# Substitutions in a minibinder against a DUF2383 domain-containing protein

An arginine stands out among small alanine side chains on a helical face of the target, a DUF2383 domain-containing protein from Actinomycetota. A 91-residue minibinder lays its first helix along this face.

Target sequence: MMLSQTDTKLLAFAQTLELTTRDVYVNVVGRKSLGDDERALLEQFHAHHVAYEQTLNGLLSKNAANKRDEVIYESFVAKLSEAQNIWSALLEIENTMIASHNKAIETIESAKVAALLASMITVEARHAAILASQTTTNLSAALDNNTTALVAS

Starting binder sequence: SVPPADRIDAELRKHILAAVALLFLIMRVDQNAQTLAASGELTPEMRRELKAIARKGFDERLRAVGKHAKTPETKATYRRLRAMVAEVLKM

Modelled complex:
Amino acid sequence: MMLSQTDTKLLAFAQTLELTTRDVYVNVVGRKSLGDDERALLEQFHAHHVAYEQTLNGLLSKNAANKRDEVIYESFVAKLSEAQNIWSALLEIENTMIASHNKAIETIESAKVAALLASMITVEARHAAILASQTTTNLSAALDNNTTALVAS
Amino acid sequence: SVPPADRIDAELRKHILAAVALLFLIMRVDQNAQTLAASGELTPEMRRELKAIARKGFDERLRAVGKHAKTPETKATYRRLRAMVAEVLKM
């Protein structure tokens, strides 16, 4: 697939975000406080983010992102440290991913790439729904995503 | 640059974004509806009504995407979105 310069930059940033979130899940699944069933669930979420970063890596080829964003990574890890529980922090992180990929669709030029981004959003929306079910649910708040999209600087 | 056959125009983009927004909303409603049904707060009839409303919203959005997906490449995007919606509505 031939990518425009615009789409290349948007997808490289999307890959950076997926690499960052992949590494957040590595941090979380390694925590000793996590029960076996919880760890197994989060390992599946980790595997999905690995799959998406690898899909983007293949599509971008020489233009692939090489590493996570350290500033974003530290921000996400801080949310885990500050949250009442890991579920609410991970929910906020997945919601941020959804908002960011949705923002990319606003300017992506290829329909094929838009479909890829939509499939990533669908998986992350499933993650968010499951994570929300692990917390005390306010139904109104559960229906909205008010997180701010991340964009390339 | 993006080949014309795979290029999103403004109308197609608008309807793709609307469908994606509805995917997010429906997954959250369905997950919370399952919790509410388990607690007895949501009847099976209410849950069926919510799914019917969701299906109608998706049908409207997907019809608009399909109307504007005029090339094999954009039709493939439309079919992929349809498949995602079908999977979501089976939950």
């Amino acid at each position: 697939m031939m990518l425009s310069q615009t789409d290349t930059k948007l997808l490289a940033f999307a890959q950076t975000l997926e690499l960052t979130t992949r590494d957040v899940y590595v941090n979380v699944v390694g925590r000793k406080s996590l029960g076996d069933d919880e760890r197994a669930l989060l390992e599946q979420f980790h595997a999905h983010h690995v799959a998406y970063e690898q899909t983007l890596n293949g599509l971008l080829s020489k233009n692939a992102a090489n590493k996570r964003d350290e500033v974003i990574y530290e921000s996400f890890v801080a949310k885990l440290s500050e949250a009442q529980n890991i579920w609410s922090a991970l929910l906020e992180i997945e919601n941020t991913m959804i908002a960011s990929h949705n923002k990319a669709i606003e300017t992506i030029e290829s329909a094929k790439v838009a479909a890829l981004l939509a499939s990533m959003i669908t998986v992350e929306a499933r993650h968010a729904a499951i994570l929300a079910s692990q917390t005390t649910t306010n139904l109104s708040a559960a229906l909205d995503n008010n997180t701010t999209a991340l964009v390339a600087s | 640059s993006v080949p014309p056959a795979d290029r999103i125009d403004a109308e197609l983009r608008k309807h793709i974004l609307a469908a994606v927004a509805l995917l997010f909303l429906i997954m959250r409603v369905d997950q919370n509806a399952q919790t509410l049904a388990a607690s007895g707060e949501l009847t099976p009839e209410m849950r069926r009504e919510l799914k019917a409303i969701a299906r109608k919203g998706f049908d409207e959005r997907l019809r608009a995407v399909g109307k504007h997906a005029k090339t094999p490449e954009t039709k493939a995007t439309y079919r992929r979105l349809r498949a995602m919606v079908a999977e979501v509505l089976k939950m």

The arginine is target Arg126, and binder Met27 rests against it. The binder's opening loop runs beside target residues Glu109 to Lys112, and its third helix also reaches the target. Every substitution below is in the binder. All structures and changes in binding are computed, not measured.

## Round 1: R13L

Problem. Is R13L a favourable change for binding the target?

Solution. No, it is predicted to be strongly unfavourable. Arg13, in the binder's first helix, hydrogen-bonds to the backbone of target Ile105, Glu106 and Ile108. Leucine's side chain cannot donate hydrogen bonds, which probably explains why the variant has no reliable placement on the target.

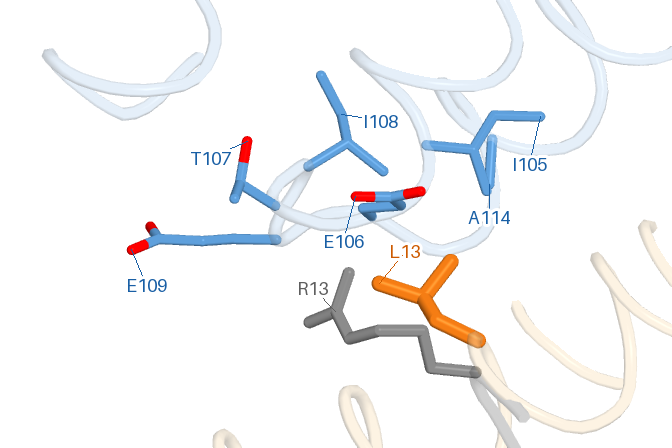
R13L laid onto the earlier pose near target Ile105, Glu106 and Ile108, with the old side chain gray, the new one orange and target residues blue. Dashes in these pictures mark polar contacts in a single prediction; the text follows the consensus of the predictions, so the two can differ.

## Round 2: L17Y and R80E

Problem. Is binding preserved, improved or reduced following L17Y and R80E?

Solution. Predicted binding is greatly reduced. Binder Leu17 lies against target Ile105 and Glu106, while Arg80, in the binder's third helix, touches target Ala115 and hydrogen-bonds to Ser119. The variant's position is uncertain. Tyrosine may be too bulky, or glutamate a poor replacement for a hydrogen-bond donor, but the effects cannot be separated.

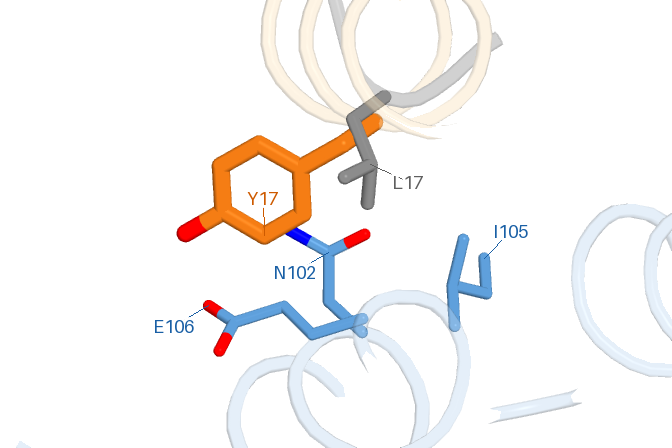
L17Y near target Asn102, Ile105 and Glu106.

## Round 3: I8F

Problem. Does I8F make this binder stickier to the target?

Solution. No, it is modelled as far less sticky. Ile8, in the binder's opening loop, pairs its backbone with target Glu109 and nestles against Ser110 and Ala111. With phenylalanine, no convincing complex emerges. The large ring plausibly keeps the two backbones from meeting.

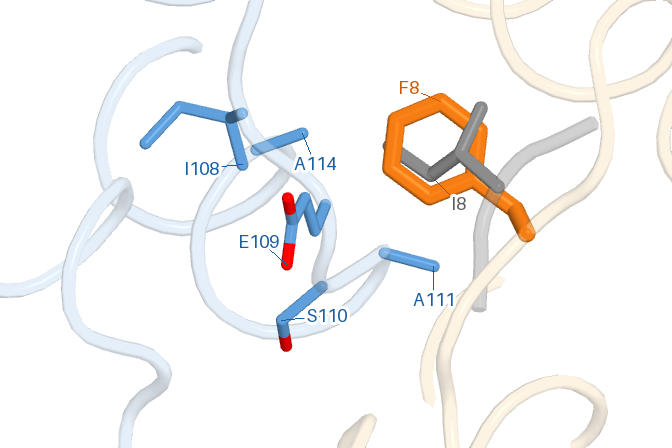
I8F beside target Glu109, Ser110 and Ala111.

## Round 4: I8V and R80W

Problem. Could I8V and R80W cost the binder some of its grip?

Solution. Yes, the predicted grip loosens sharply, and the new contacts cannot be assigned with confidence. Valine shortens the side chain that meets target Glu109 to Ala111, while tryptophan puts a rigid ring where binder Arg80 bonds to target Ser119. Either could be responsible, so the effect of valine alone remains open.

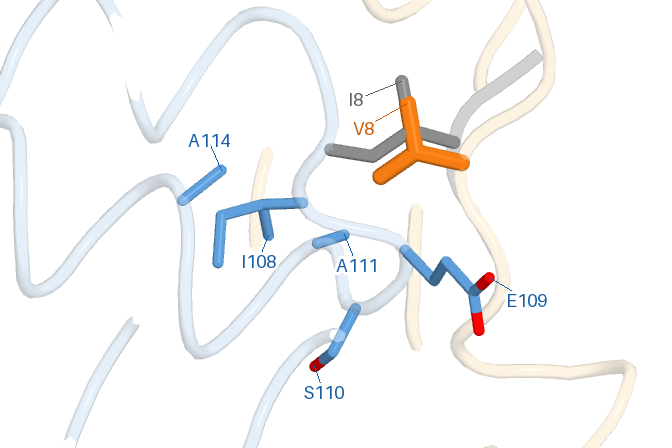
I8V beside target Glu109, Ser110 and Ala111.

## Round 5: T35V and M84S

Problem. Do T35V and M84S make the binder–target association less stable?

Solution. No, the computed association becomes much more stable. Thr35, in the binder's first helix, has no lasting target contact, whereas Val35 meets target Thr136 and Thr137. Exchanging a hydroxyl for a methyl may suit the nonpolar parts of those threonines. In the third helix, binder Ser84 gives up methionine's contacts with target Ala118 and Ser119.

Elsewhere, binder Arg28 gains a hydrogen bond to the backbone of target Ala141, and binder Gln31 bonds to target Arg126, although binder Leu25 leaves target Leu143. The binder seems to settle differently, and neither substitution can take sole credit. Both are carried forward in the best design so far.

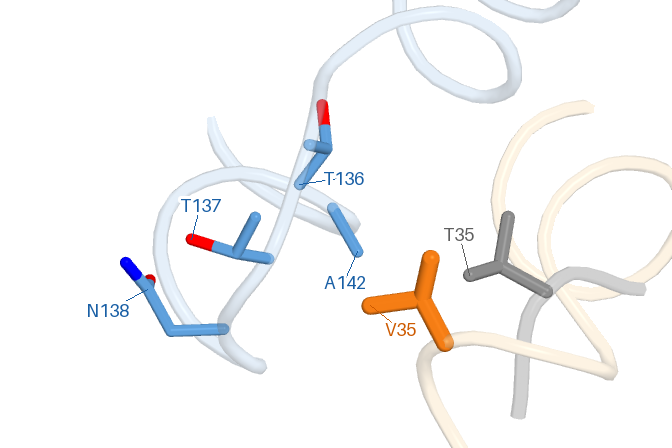
T35V near target Thr136 and Thr137, with the old binder laid onto the new pose.

## Round 6: L12F and E73R

Problem. Is L12F with E73R an upgrade?

Solution. No, the prediction is a large downgrade. Binder Leu12 only grazes target Ala111, but Glu73, in the binder's third helix, forms a salt bridge with target Lys112. The variant has no dependable bound arrangement. Arginine would turn that attraction into repulsion, and crowding by phenylalanine may also contribute.

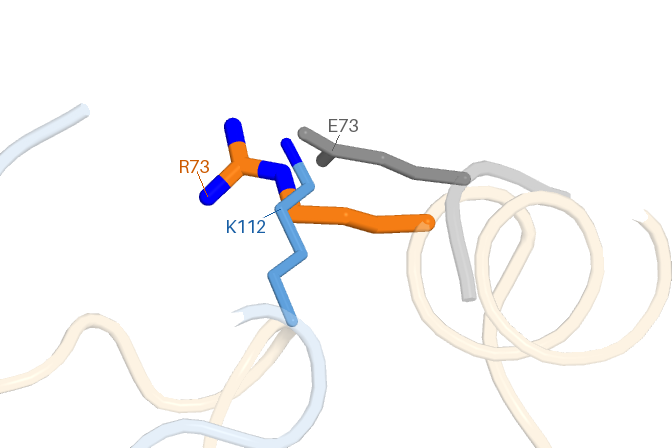
E73R beside target Lys112.

## Round 7: M27A

Problem. Would you call M27A favourable for binding?

Solution. No, it is computed to be highly unfavourable. Binder Met27 spans target Thr122, Ala125 and Arg126, of which alanine reaches only Ala125. The bond from binder Gln31 to target Arg126 also disappears. A long, flexible, nonpolar side chain apparently covers this patch in a way that a methyl group cannot.

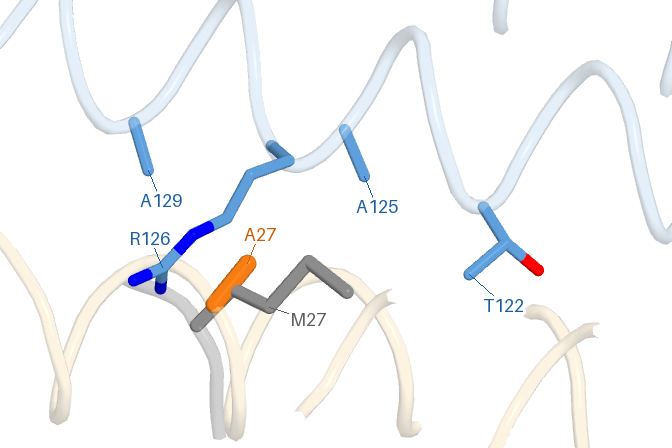
M27A facing target Thr122, Ala125 and Arg126.

## Round 8: R28S

Problem. Does R28S preserve, improve or reduce binding?

Solution. It reduces predicted binding severely. From the first helix, binder Arg28 lies along target Ala129, Ala142 and Leu143 and hydrogen-bonds to the backbone of Ala141, Ala142 and Asp144. Serine is probably too short to bridge this target helix and loop, and the variant cannot be placed with any certainty.

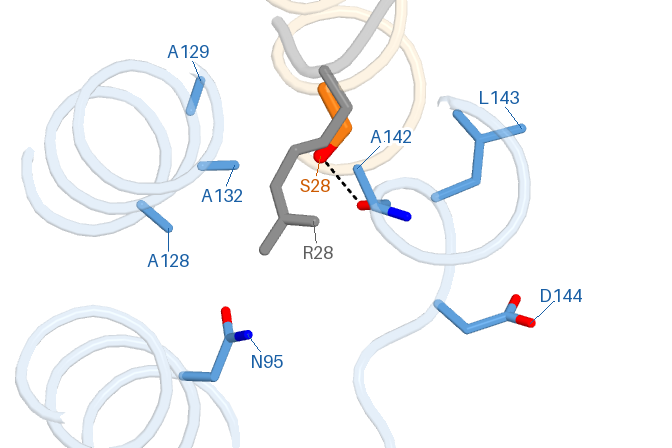
R28S among target Ala129, Ala142, Leu143 and Asp144.

## Round 9: V2A

Problem. Is the binder stickier with V2A?

Solution. No, it is predicted to be much less sticky. In the binder's opening loop, Ala2 touches target Glu109 and Ser110 just as Val2 does. Alanine offers less surface to bury, but the unchanged contacts do not explain so large a drop.

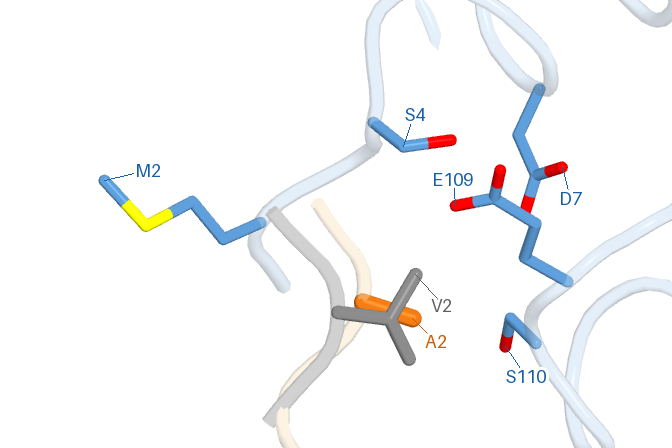
V2A near target Met2, Glu109 and Ser110.

## Round 10: R28W

Problem. Could R28W loosen the binder's grip on the target?

Solution. Yes, the modelled grip loosens greatly. Binder Trp28 still touches target Ala142 and Leu143, but arginine's backbone hydrogen bonds are gone, and binder Phe24 loses target Asp144 and Asn145. Taken with R28S, this suggests that bulk is not enough: the position seems to need both reach and a hydrogen-bonding tip.

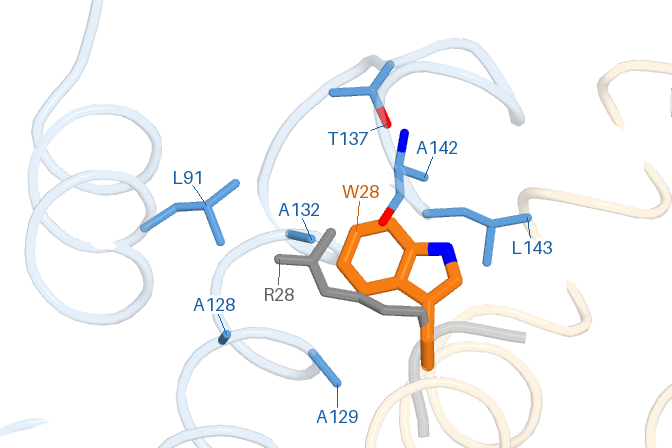
R28W among target Ala129, Ala142 and Leu143.

## Round 11: D30A and L89F

Problem. Do D30A and L89F destabilize the association?

Solution. Yes, it is expected to be far less stable. Binder Asp30 and Leu89 each brush target Arg126, and neither replacement keeps a steady contact. Binder Gln31 also loses its bond to that arginine, and binder Met27 leaves target Thr122. Removing a negative charge near the arginine may matter, though the larger phenylalanine could also disturb the fit.

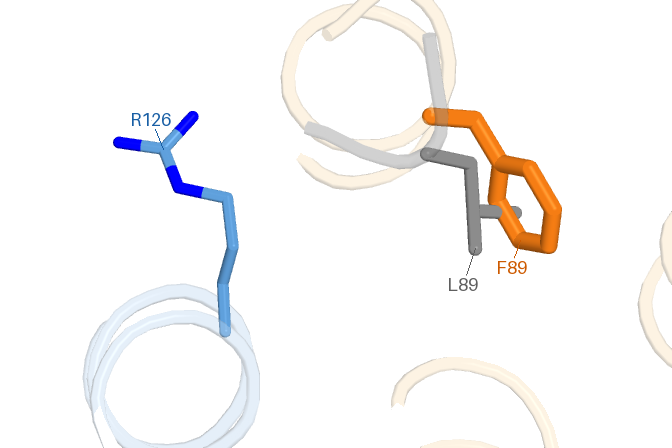
L89F near target Arg126.

## Round 12: I16G and L81M

Problem. Do I16G and L81M amount to an upgrade?

Solution. No, they are a steep predicted downgrade, with no trustworthy placement on the target. Binder Ile16 only skims target Ala118, as binder Leu81 does target Ala115, Ala118 and Ser119. Such light contacts explain little. Glycine tends to destabilize helices and may weaken the first one, but methionine's share is unknown.

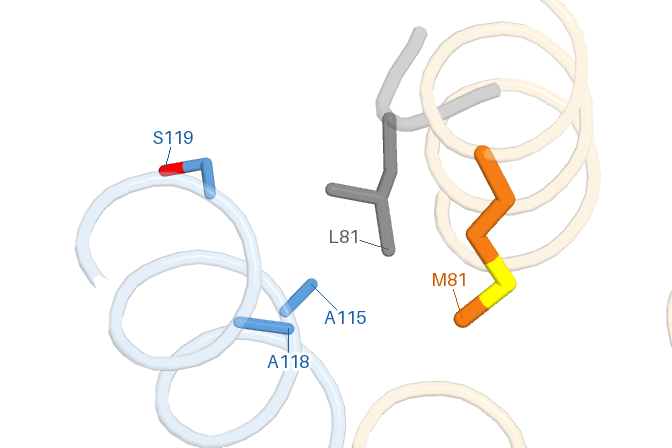
L81M laid onto the earlier pose near target Ala115, Ala118 and Ser119.

## Round 13: L36R and E73D

Problem. Is L36R with E73D a favourable change?

Solution. No, the pair is modelled as very unfavourable. Leu36, in the binder's first helix, rests on target Leu139 and Leu143, whereas Arg36 makes no sustained contact. Binder Asp73 keeps the salt bridge with target Lys112. The lost nonpolar packing is therefore the likelier cause, although L36R is not tested alone.

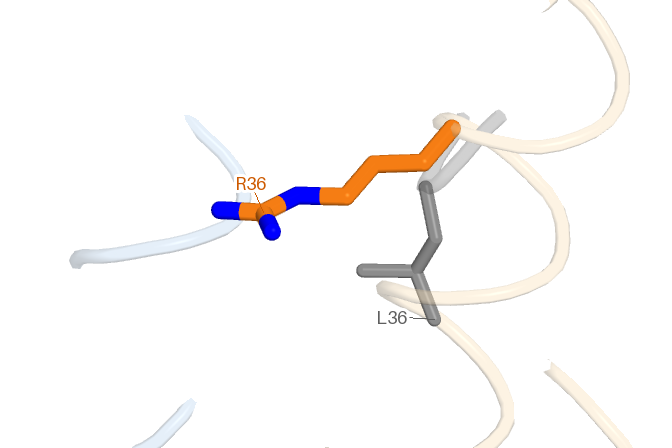
L36R, with the old binder laid onto the new pose and no target residue close enough to be drawn.

## Round 14: M46T

Problem. Is binding preserved, improved or reduced following M46T?

Solution. Predicted binding is greatly improved. Position 46 is in the binder's second helix, and neither methionine nor threonine there holds a target contact. Elsewhere, binder Ile16, Leu25 and Arg28 gain packing against target Ile105, Leu143 and Ala128, respectively, while other contacts lapse, including binder Leu23 with target Thr122.

The effect appears indirect, perhaps through the way the binder's helices sit together, and the contacts do not establish a cause. M46T joins T35V and M84S in the best design so far.

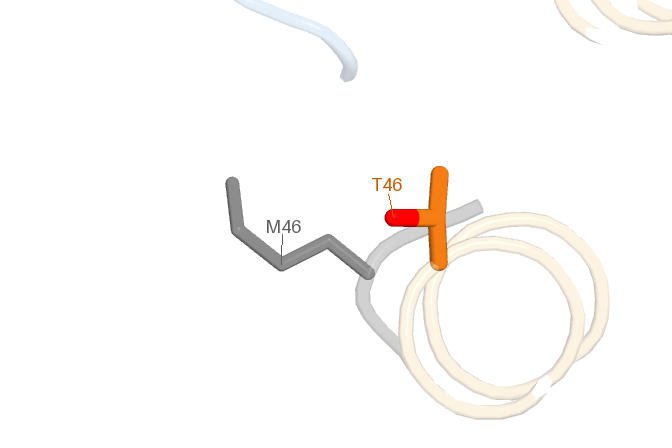
M46T, with the old binder laid onto the new pose and no target residue near enough to appear.

## Round 15: I16V and I53V

Problem. Do I16V and I53V make the binder stickier?

Solution. No, it is computed to be far less sticky. Binder Val16 still meets target Ile105, but Val53, in the binder's second helix, loses isoleucine's faint contact with target Leu139, Ser140 and Leu143. Binder Val29 and Glu49 also part from target Leu143 and Leu139, respectively. Trimming these side chains may weaken support for packing against that loop, though neither substitution is isolated.

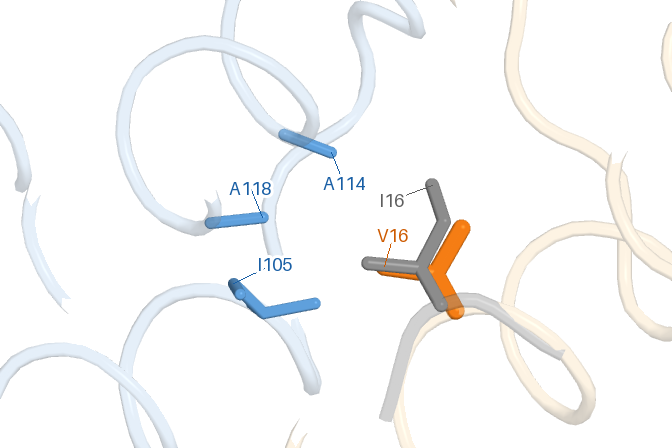
I16V near target Ile105, Ala114 and Ala118.

## Round 16: F24D and M27A

Problem. Could F24D and M27A cost the binder some grip?

Solution. Yes, the predicted grip loosens. Binder Phe24 covers target Ile98, Ala125, Asp144 and Asn145, while aspartate retains only Ala125. Binder Ala27 hardly reaches methionine's former partners. Reduced nonpolar coverage is a reasonable explanation. The loss is milder than for M27A alone, but the parent design differs, so this does not show that aspartate helps.

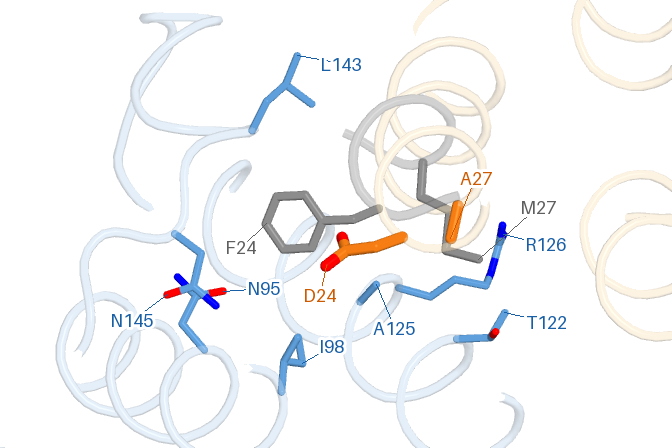
F24D and M27A facing target Ile98, Thr122, Ala125, Arg126 and Asn145.

## Round 17: R13E and L17V

Problem. Do R13E and L17V make the association less stable?

Solution. Yes, the modelled association is much less stable, and its geometry is uncertain. Binder Arg13 bonds to the backbone of target Ile105, Glu106 and Ile108, and binder Leu17 leans on target Asn102 and Ile105. Glutamate, like leucine in round 1, cannot replace arginine as a donor, and target Glu106 may repel it. The shorter valine could add to the loss.

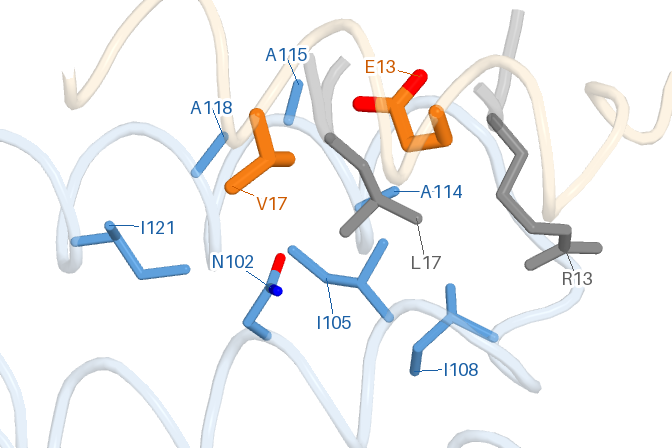
R13E and L17V near target Asn102, Ile105 and Ile108.

## The design with T35V, M84S and M46T

The best design overall carries T35V, M84S and M46T. It is predicted to bind far better than the start, and its interface is modelled with confidence.

Final binder sequence: SVPPADRIDAELRKHILAAVALLFLIMRVDQNAQVLAASGELTPETRRELKAIARKGFDERLRAVGKHAKTPETKATYRRLRASVAEVLKM

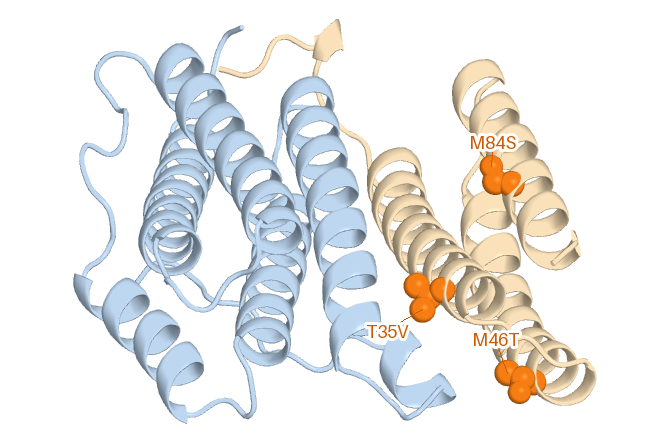
The whole final complex, with the target pale blue, the binder pale orange and the side chains changed by T35V, M46T and M84S as orange spheres.

## What this target wants from a binder

The predictions favour a helix with arginines at binder positions 13 and 28, where they can donate hydrogen bonds to exposed target backbone around Ile105 to Ile108 and Ala142 to Asp144. Along that helix, they favour nonpolar coverage: binder Ile16 and Leu17 on target Ile105, binder Val20 on target Ala118 and Ile121, the large binder residues Phe24 and Met27 around target Ala125, and binder Leu25 and Val29 on target Leu143.

The binder's opening loop holds target Glu109 to Lys112 through the branched Val2 and Ile8 and the hydrogen-bonding Asp6. An acidic residue at binder position 73 appears to suit target Lys112. The predictions also favour binder Thr46 and the pairing of Val35 with Ser84, although none of these is among the final design's main contacts.

The clearest changes to avoid in the binder are replacing Arg13 or Arg28, shrinking Met27 or Val2, and putting a bulky ring at position 8. Paired substitutions suggest, less firmly, avoiding charge at positions 24 and 36, a positive residue at 73, and glycine within the first helix.